# Nanobody mutations against a Bacillus subtilis PII-like protein

The target is the nitrogen regulatory PII-like protein of Bacillus subtilis.

Target sequence: MSGQMFKVEIVTRPANFEKLKQELGKIGVTSLTFSNVHGCGLQKAHTELYRGVKIESNVYERLKIEIVVSKVPVDQVTETAKRVLKTGSPGDGKIFVYEISNTINIRTGEEGPEAL

Starting nanobody, numbered sequentially along the chain: EVQLVESGGGLVQPGGSLRLSCAASGFEFIIYSYSWVRQAPGKGLEWIGRIGQFGITNYNPSLKSLVTISRDNSKNTLYLQMNSLRAEDTATYYCARDLNDSVDSSGNLDGLDYWGQGTTVTVSS

Backbone model:
């Protein structure tokens, strides 16, 4: 019962998070974790206008979302995320896909897909 | 459903202080930025400032010395503290959810996707 497990990690802007949760639920995803993170460009900060105010920063706010799946096909997760989150503009972010070797439920001791 | 509800408005004397609140529900409050905007009678909308998910603020330079924006993520509430109020600060004050990726030189309220109904502040002697 060592069926393939994948962790999908998404780093993107916060917009559309509620829709993403809804659409992931429709394909059978039952849980996710999220965290607020900073992104940082390694080049010099640029002056940008924000509502008429000059802002200089190479540090920006992003959302990191993590989803572990086994029975739900990972391709469905990534296609759903791309469809919901794409705008065509900078800040759409990236999706990272990891094959993971094991999951352990801390409460029950179950391992592998059964721990999910 | 997404809701933002302002409160704390009222009548205040010149030189006074007032703290407005904005209670949020129906979405994950902690992942978004928020702006305060005001509209004086007979005038257009004026952006006051915003606060990001980590508490970093940016203010309209003309109002920077008069206002402080804060958030309490445990209460899903946004605050606007106003000090040294003047008659020209009489306005309806709105909070709005800010998607934080708008770039705008003239129509500078794009990206405020959900707005509260507003609370009215009157500064009068």
């Amino acid at each position: 019962m060592s069926g393939q497990m994948f962790k999908v990690e998404i780093v993107t802007r916060p917009a559309n998070f509620e829709k993403l949760k809804q659409e992931l639920g429709k394909i059978g995803v039952t849980s996710l974790t999220f965290s607020n993170v900073h992104g940082c460009g390694l080049q010099k900060a640029h002056t940008e206008l924000y509502r008429g105010v000059k802002i200089e920063s190479n540090v920006y706010e992003r959302l990191k979302i993590e989803i572990v799946v086994s029975k739900v096909p990972v391709d469905q997760v990534t296609e759903t995320a791309k469809r919901v989150l794409k705008t065509g503009s900078p800040g759409d972010g990236k999706i990272f896909v990891y094959e993971i070797s094991n999951t352990i439920n801390i409460r029950t001791g179950e391992e592998g897909p059964e721990a999910l | 459903e997404v809701q933002l509800v302002e409160s704390g408005g009222g009548l205040v004397q010149p030189g006074g202080s007032l703290r407005l609140s904005c209670a949020a529900s129906g979405f994950e409050f902690i992942i978004y930025s928020y702006s305060w905007v005001r509209q004086a009678p007979g005038k257009g909308l004026e952006w006051i400032g915003r606060i990001g998910q980590f508490g970093i603020t940016n203010y309209n330079p003309s109002l920077k010395s008069l206002v402080t924006i804060s958030r309490d993520n445990s209460k899903n509430t946004l605050y606007l503290q106003m000090n040294s109020l003047r008659a020209e600060d009489t306005a309806t004050y709105y909070c709005a959810r800010d998607l934080n990726d708008s770039v705008d030189s003239s129509g500078n309220l794009d990206g405020l996707d959900y707005w509260g109904q507003g609370t009215t502040v009157t500064v009068s002697s």

All structures and changes in binding described here are computed, and none has been tested by experiment.

## Candidate 1: Ile30Met/Tyr32Trp/Ser106Gly

Ile30Met/Tyr32Trp/Ser106Gly leaves predicted affinity about the same, so the starting nanobody remains the template, the best design so far. In CDR1, Met30 keeps a backbone hydrogen bond to target Asn36 but loses isoleucine's packing against target Phe34. Trp32 stays on target Pro14 and trades tyrosine's contacts with Glu18 for Ala15, while Gly106 in CDR3 only grazes the target. The binder shifts, gaining hydrogen bonds to target Glu61 and Ser57 and losing packing elsewhere, changes that may offset one another.

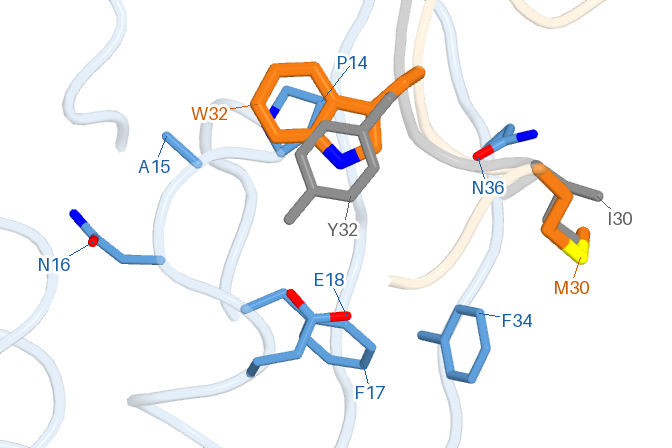
Tyr32Trp and Ile30Met, with old side chains in gray, new ones in orange, and target residues including Pro14, Glu18, Phe34 and Asn36 in blue. Here and below, any dashes link polar atoms that lie close in one sampled model; the text follows the consensus of the predictions, so the two can differ.

## Candidate 2: Gln53Arg

With Gln53Arg in CDR2, predicted affinity is essentially unchanged, and the template stays. Gln53 lies against target Asn36 and Glu61, and its backbone hydrogen-bonds to the latter. Arginine could in principle pair with that glutamate, but the modeled complex is too uncertain to tell.

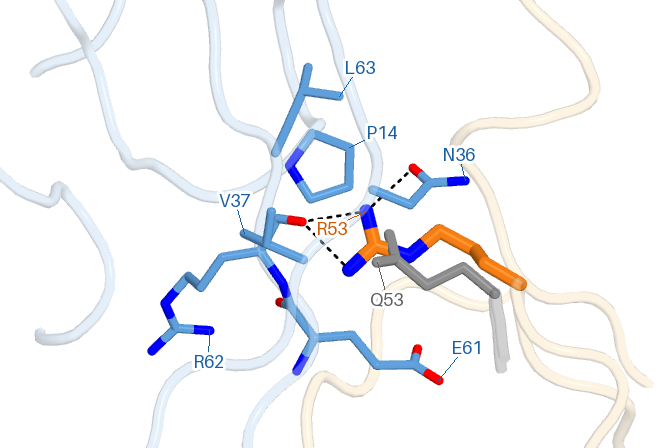
Gln53Arg with target Asn36, Val37, Glu61 and Arg62.

## Candidate 3: Tyr32Asn/Gly52Arg/Gln53Phe

Tyr32Asn/Gly52Arg/Gln53Phe decreases predicted affinity and is dropped. It removes the ring that rests on target Pro14 and Glu18, and adds bulk at two CDR2 positions near target Glu61. Either change could be costly, but the binder cannot be placed reliably and the mutations are not tested separately.

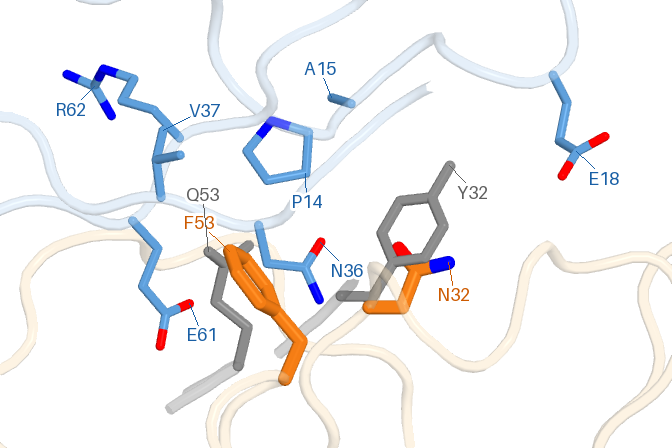
Gln53Phe and Tyr32Asn with target Pro14, Glu18, Asn36 and Glu61.

## Candidate 4: Tyr32Trp

On its own, Tyr32Trp makes little difference to predicted affinity and is not kept. The larger ring covers target Pro14 and Ala15 but gives up tyrosine's hydrogen bond to Glu18. As the binder shifts, its Ser33 and Arg50 engage target Glu61, while its Glu28 comes close to the like-charged target Glu18. That repulsion and some lost packing may cancel the gains.

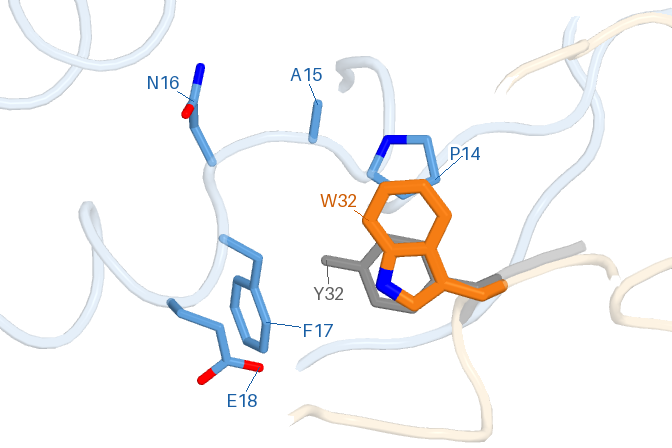
Tyr32Trp with target Pro14, Ala15 and Glu18.

## Candidate 5: Phe54Met/Asp101Glu

For Phe54Met/Asp101Glu, predicted affinity probably decreases, and the template is retained. In the template, Phe54 of CDR2 rests on target Asn36, Val37, His38 and Glu61, whereas Asp101 of CDR3 has no stable partner. Neither replacement can be located with confidence, leaving the cause open.

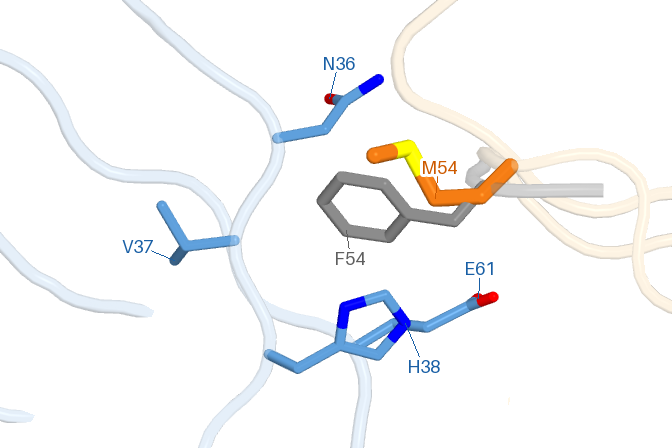
Phe54Met with target Asn36, Val37, His38 and Glu61.

## Candidate 6: Phe54Met/Asp101Glu/Ser105Ala

Phe54Met/Asp101Glu/Ser105Ala increases predicted affinity and becomes the template. Met54 keeps the packing on target Asn36, Val37 and His38 but releases Glu61. Glu101 forms salt bridges with target Arg13 and Arg62, a basic pair well suited to a carboxylate, and bonds backbone to backbone with target Glu61.

The binder also repositions. Its Ser33 and Arg50 take up target Glu61 and its Ser102 meets target Tyr60, while framework Trp47 leaves target Tyr50 and Arg51. Only Ser105Ala separates this candidate from the previous one, so it appears to matter in this combination. The contacts do not explain why, since neither Ser105 nor Ala105 steadily touches the target.

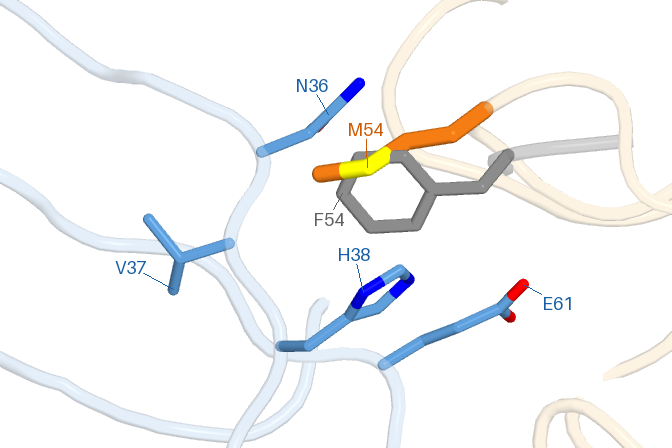
Phe54Met beside target Asn36, Val37, His38 and Glu61.

## Candidate 7: Glu28Ile

After Glu28Ile in CDR1, predicted affinity increases, and the mutation is carried forward. Glu28 packs against target Phe17 and Phe34 and forms a salt bridge with Lys21. Ile28 gives up that bridge and lies against target Phe17 and Glu18, keeping the backbone hydrogen bond to Glu18. A plausible reading is that a nonpolar side chain suits Phe17 and avoids placing a negative charge near Glu18.

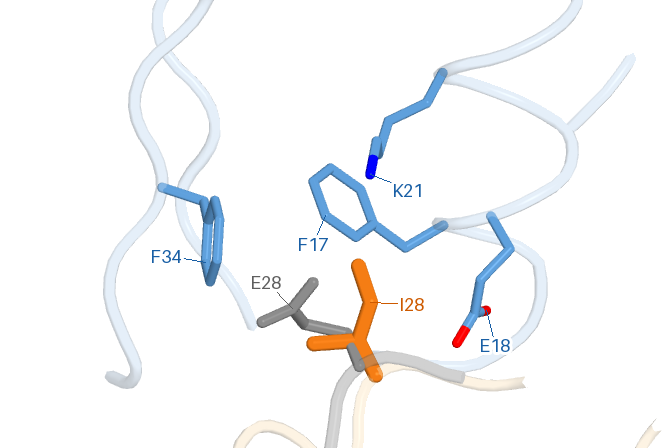
Glu28Ile with target Phe17, Glu18, Lys21 and Phe34.

## Candidate 8: Gln53Arg

On this template, Gln53Arg leaves predicted affinity roughly level and is not adopted. Arg53 preserves glutamine's hydrogen bond to target Asn36, adds a salt bridge with Glu61 and reaches the backbone of Val37 and Arg62. However, binder Ile28, Ile31 and Met54 each lose some packing, which may balance the new polar contacts.

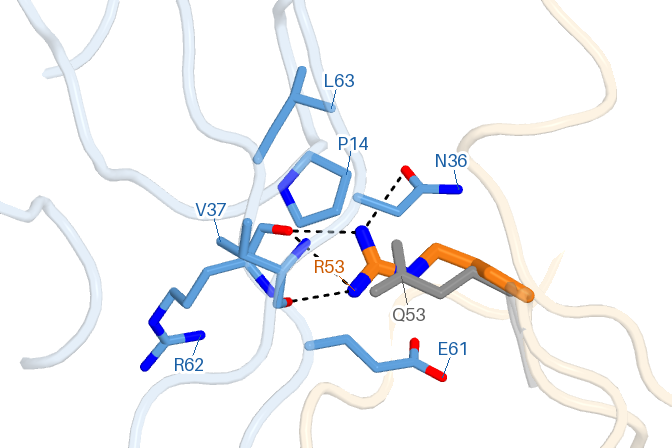
Gln53Arg among target Asn36, Val37, Glu61 and Arg62.

## Candidate 9: Ile30Met/Ser102Asn

Ile30Met/Ser102Asn brings a slight increase in predicted affinity, and both mutations enter the template. Asn102 stays against target Tyr60, as serine does, and its longer amide side chain hydrogen-bonds to the backbone of target Ser57. Met30 loses contact with target Phe34 but retains its backbone bond to Asn36. The new hydrogen bond may supply the gain, although neither mutation is isolated.

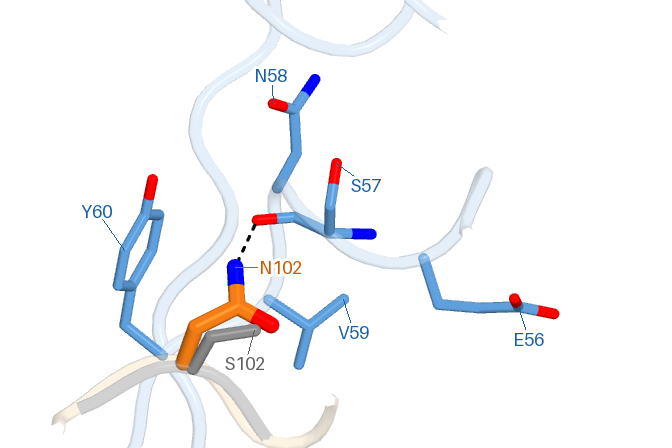
Ser102Asn with target Ser57, Val59 and Tyr60.

## Candidate 10: Ile28Thr

With Ile28Thr, predicted affinity decreases, so isoleucine stays. Thr28 keeps the contact with target Phe17, adds Phe34, and forms new hydrogen bonds to Glu18 and Lys21. Elsewhere, binder Gln53 loses its bond to target Asn36. Extra hydrogen bonds need not help: here they may fail to repay the cost of taking polar groups out of water.

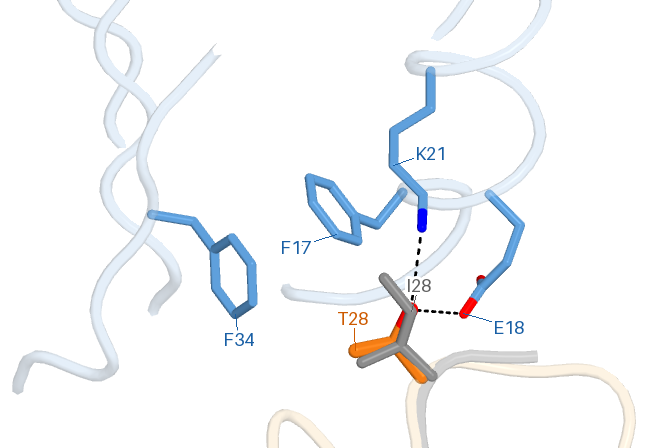
Ile28Thr with target Phe17, Glu18, Lys21 and Phe34.

## Candidate 11: Asn100Asp/Gly111Ala

The CDR3 pair Asn100Asp/Gly111Ala has no clear effect on predicted affinity and is set aside. Residue 100 only brushes target Glu61 in either form, and residue 111 has no lasting target contact, consistent with a peripheral role for both.

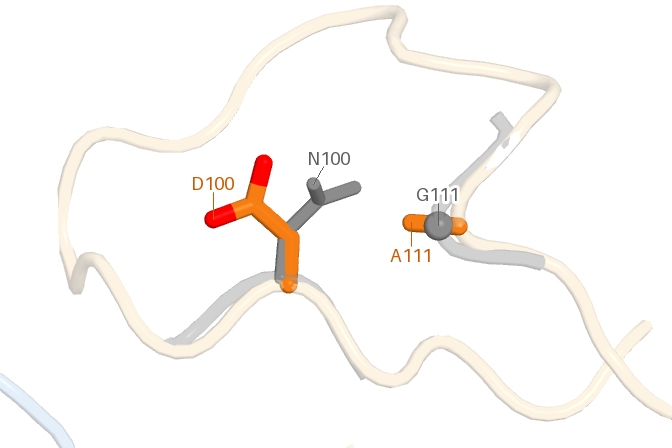
Asn100Asp and Gly111Ala, with no target residue near enough to draw.

## Candidate 12: Gln53Leu

Gln53Leu causes a large decrease in predicted affinity, and the template keeps glutamine. Leucine cannot replace the side-chain hydrogen bond to target Asn36, and its branched, nonpolar bulk may fit poorly beside target Glu61. No dependable arrangement of the complex emerges to check this.

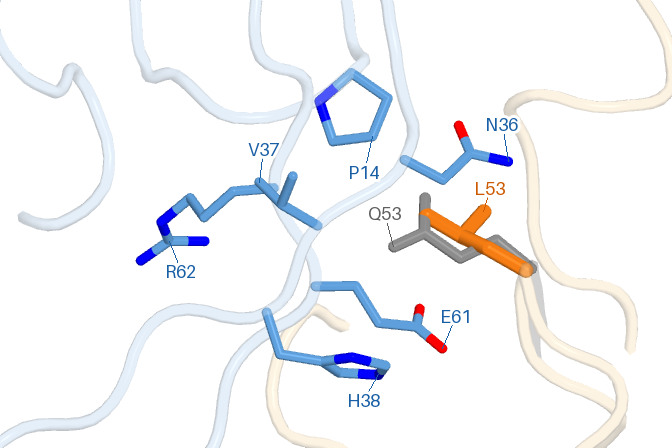
Gln53Leu with target Asn36, His38 and Glu61.

## Candidate 13: Gln53Ala/Ser106Gly

Under Gln53Ala/Ser106Gly, predicted affinity holds about steady, and the template is unchanged. Ala53 still touches target Asn36 but lacks glutamine's hydrogen bonds, and Gly106 skims target Val53. The backbone bond to target Asn36 passes from binder Met30 to Ile31, and CDR3 gains packing on target Ile55. Glutamine's amide thus seems dispensable in this combination, suggesting that leucine's difficulty involves more than a missing bond.

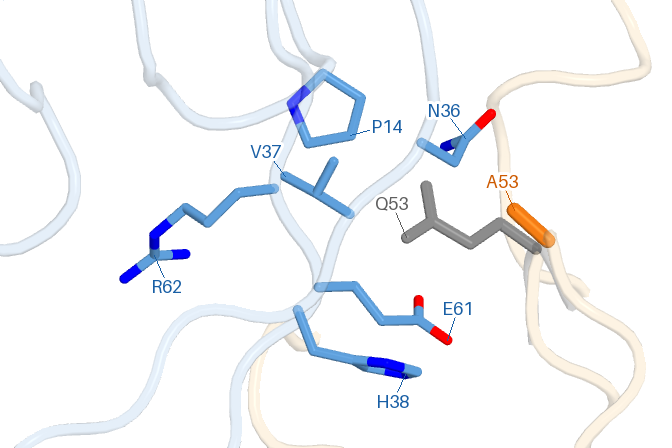
Gln53Ala with target Asn36, Val37 and Glu61.

## Candidate 14: Glu101Asp

The reversion Glu101Asp decreases predicted affinity and is discarded. Asp101 retains the backbone bond with target Glu61 and the salt bridge with Arg62, but loses both packing and charge pairing with Arg13. Since the charge is the same, glutamate's extra methylene probably provides the reach to engage both arginines.

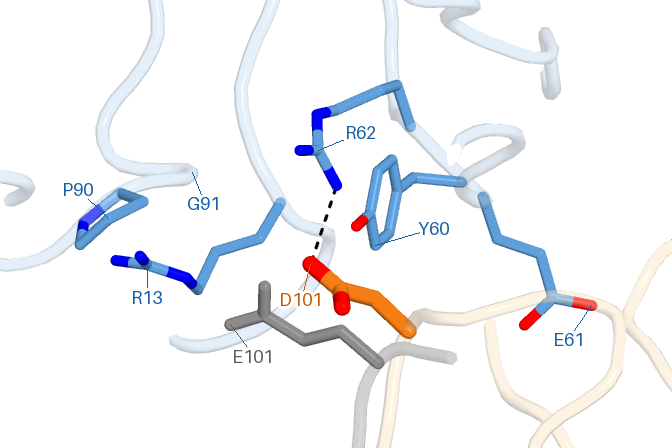
Glu101Asp with target Arg13, Glu61 and Arg62.

## Candidate 15: Gln53Arg

When Gln53Arg joins the template carrying Met30 and Asn102, predicted affinity decreases sharply, and Gln53 remains. The model is too uncertain to show what becomes of glutamine's contacts with target Asn36 and Glu61. The same mutation is neutral on two earlier templates, so its effect appears to depend on the surrounding sequence.

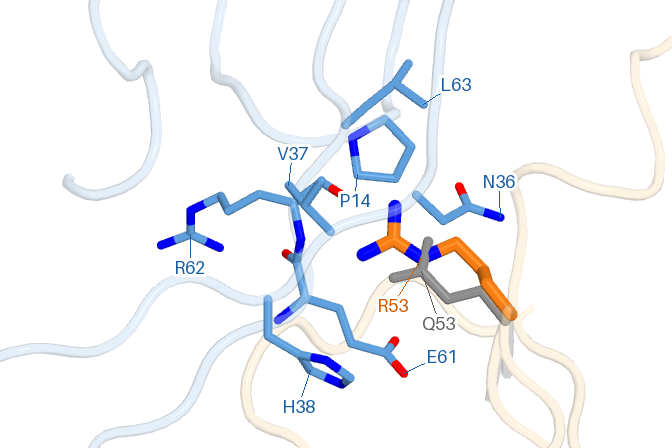
Gln53Arg with target Asn36, His38, Glu61 and Arg62.

## Candidate 16: Asn102Phe

Asn102Phe yields much the same predicted affinity and is not carried forward. The ring lies against target Ser57 and Tyr60, replacing asparagine's hydrogen bond with packing. Binder Glu101 loses its hold on target Arg13, and binder Gln53 its bond to target Asn36, which may cancel any benefit of the larger surface.

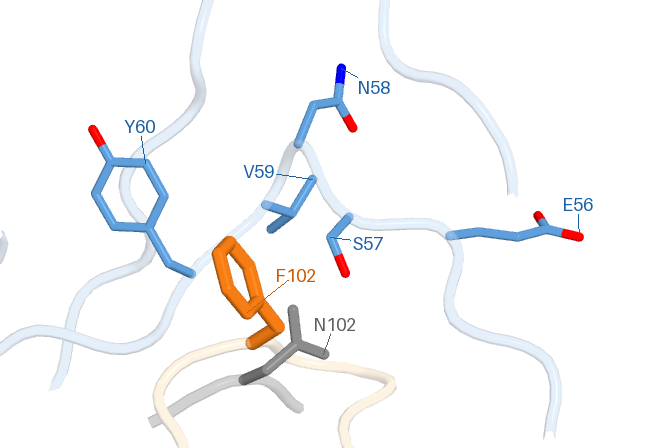
Asn102Phe with target Ser57 and Tyr60.

## Candidate 17: Ile28Thr/Tyr32Trp/Gln53Ala

Together, Ile28Thr/Tyr32Trp/Gln53Ala decrease predicted affinity slightly, leaving the template in place. Thr28 again hydrogen-bonds to target Glu18 and Lys21. Trp32 covers target Pro14 and Ala15 but loses tyrosine's bonds to Glu18 and the Pro14 backbone, and Ala53 keeps only its backbone bond to target Glu61. The decline agrees with that of Ile28Thr alone, though the individual shares here are unknown.

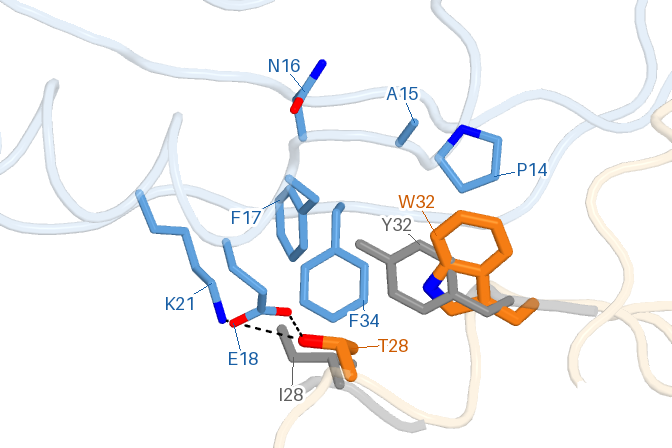
Ile28Thr and Tyr32Trp with target Pro14, Phe17, Glu18 and Lys21.

## Candidate 18: Ile28Lys

Ile28Lys is rejected after a steep decrease in predicted affinity. It replaces the nonpolar contact on target Phe17 with a long, charged side chain that target Lys21 might repel. This fits the earlier preference for isoleucine, but the lysine's position is unresolved.

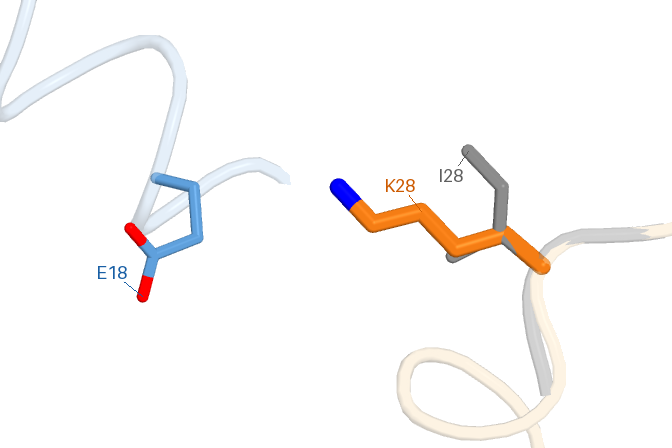
Ile28Lys with target Glu18, the old binder overlaid on the new pose.

## Candidate 19: Ile28Glu/Tyr32Phe/Asn102Asp

With Ile28Glu/Tyr32Phe/Asn102Asp, predicted affinity decreases greatly, and the template stands. The mutations restore a charge near target Phe17, remove the hydroxyl that bonds to target Pro14 and Glu18, and eliminate the amide that donates to the backbone of target Ser57. Each could contribute, but there is no trustworthy structure to consult.

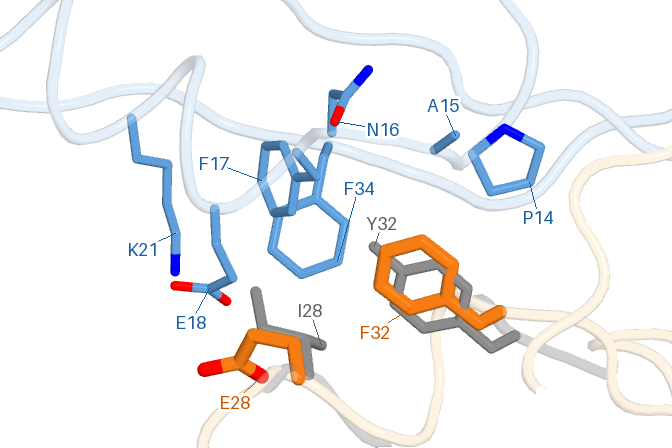
Tyr32Phe and Ile28Glu with target Pro14, Phe17, Glu18 and Lys21.

## The resulting design

The best design is candidate 9, which carries Glu28Ile/Ile30Met/Phe54Met/Asp101Glu/Ser102Asn/Ser105Ala. Its predicted affinity is far higher than that of the starting nanobody, and its interface is modeled with moderate confidence.

Final sequence: EVQLVESGGGLVQPGGSLRLSCAASGFIFMIYSYSWVRQAPGKGLEWIGRIGQMGITNYNPSLKSLVTISRDNSKNTLYLQMNSLRAEDTATYYCARDLNENVDASGNLDGLDYWGQGTTVTVSS

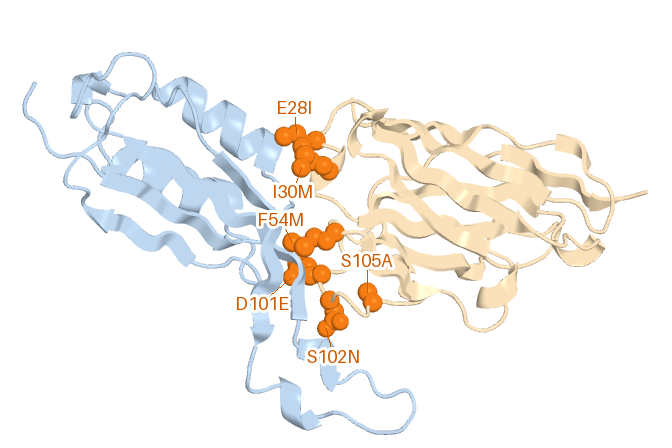
The whole final complex, with the target in pale blue, the binder in pale orange and side chains that differ from the start as orange spheres.

## What the target wants from a binder

In CDR1, the predictions favor nonpolar side chains against target Phe17. Isoleucine at binder position 28 outperforms glutamate, threonine and lysine. Binder Ile31, never varied, rests on target Pro14, Phe17, Phe34 and Leu63. Binder Tyr32 offers both a ring and a hydroxyl to target Pro14 and Glu18, although tryptophan is tolerated on the starting template.

Around target Glu61, the modeled partners are polar: binder Ser33, Arg50 and Gln53. Glutamine is the dependable choice at 53, with alanine tolerated in combination. Next to it, binder Met54 covers target Asn36, Val37 and His38, though its own contribution is not isolated.

In CDR3, the predictions favor glutamate at 101, long enough to span target Arg13 and Arg62. Position 102 accepts asparagine or phenylalanine against target Tyr60, and binder Val103 and Asp104 hydrogen-bond to the backbone of target Val59 and Ser57, respectively. Ala105 is worth retaining alongside Met54 and Glu101, despite its unexplained role.

The predictions argue against polar or charged residues at binder position 28, a shorter acid at 101, and leucine at 53, where arginine is also neutral at best.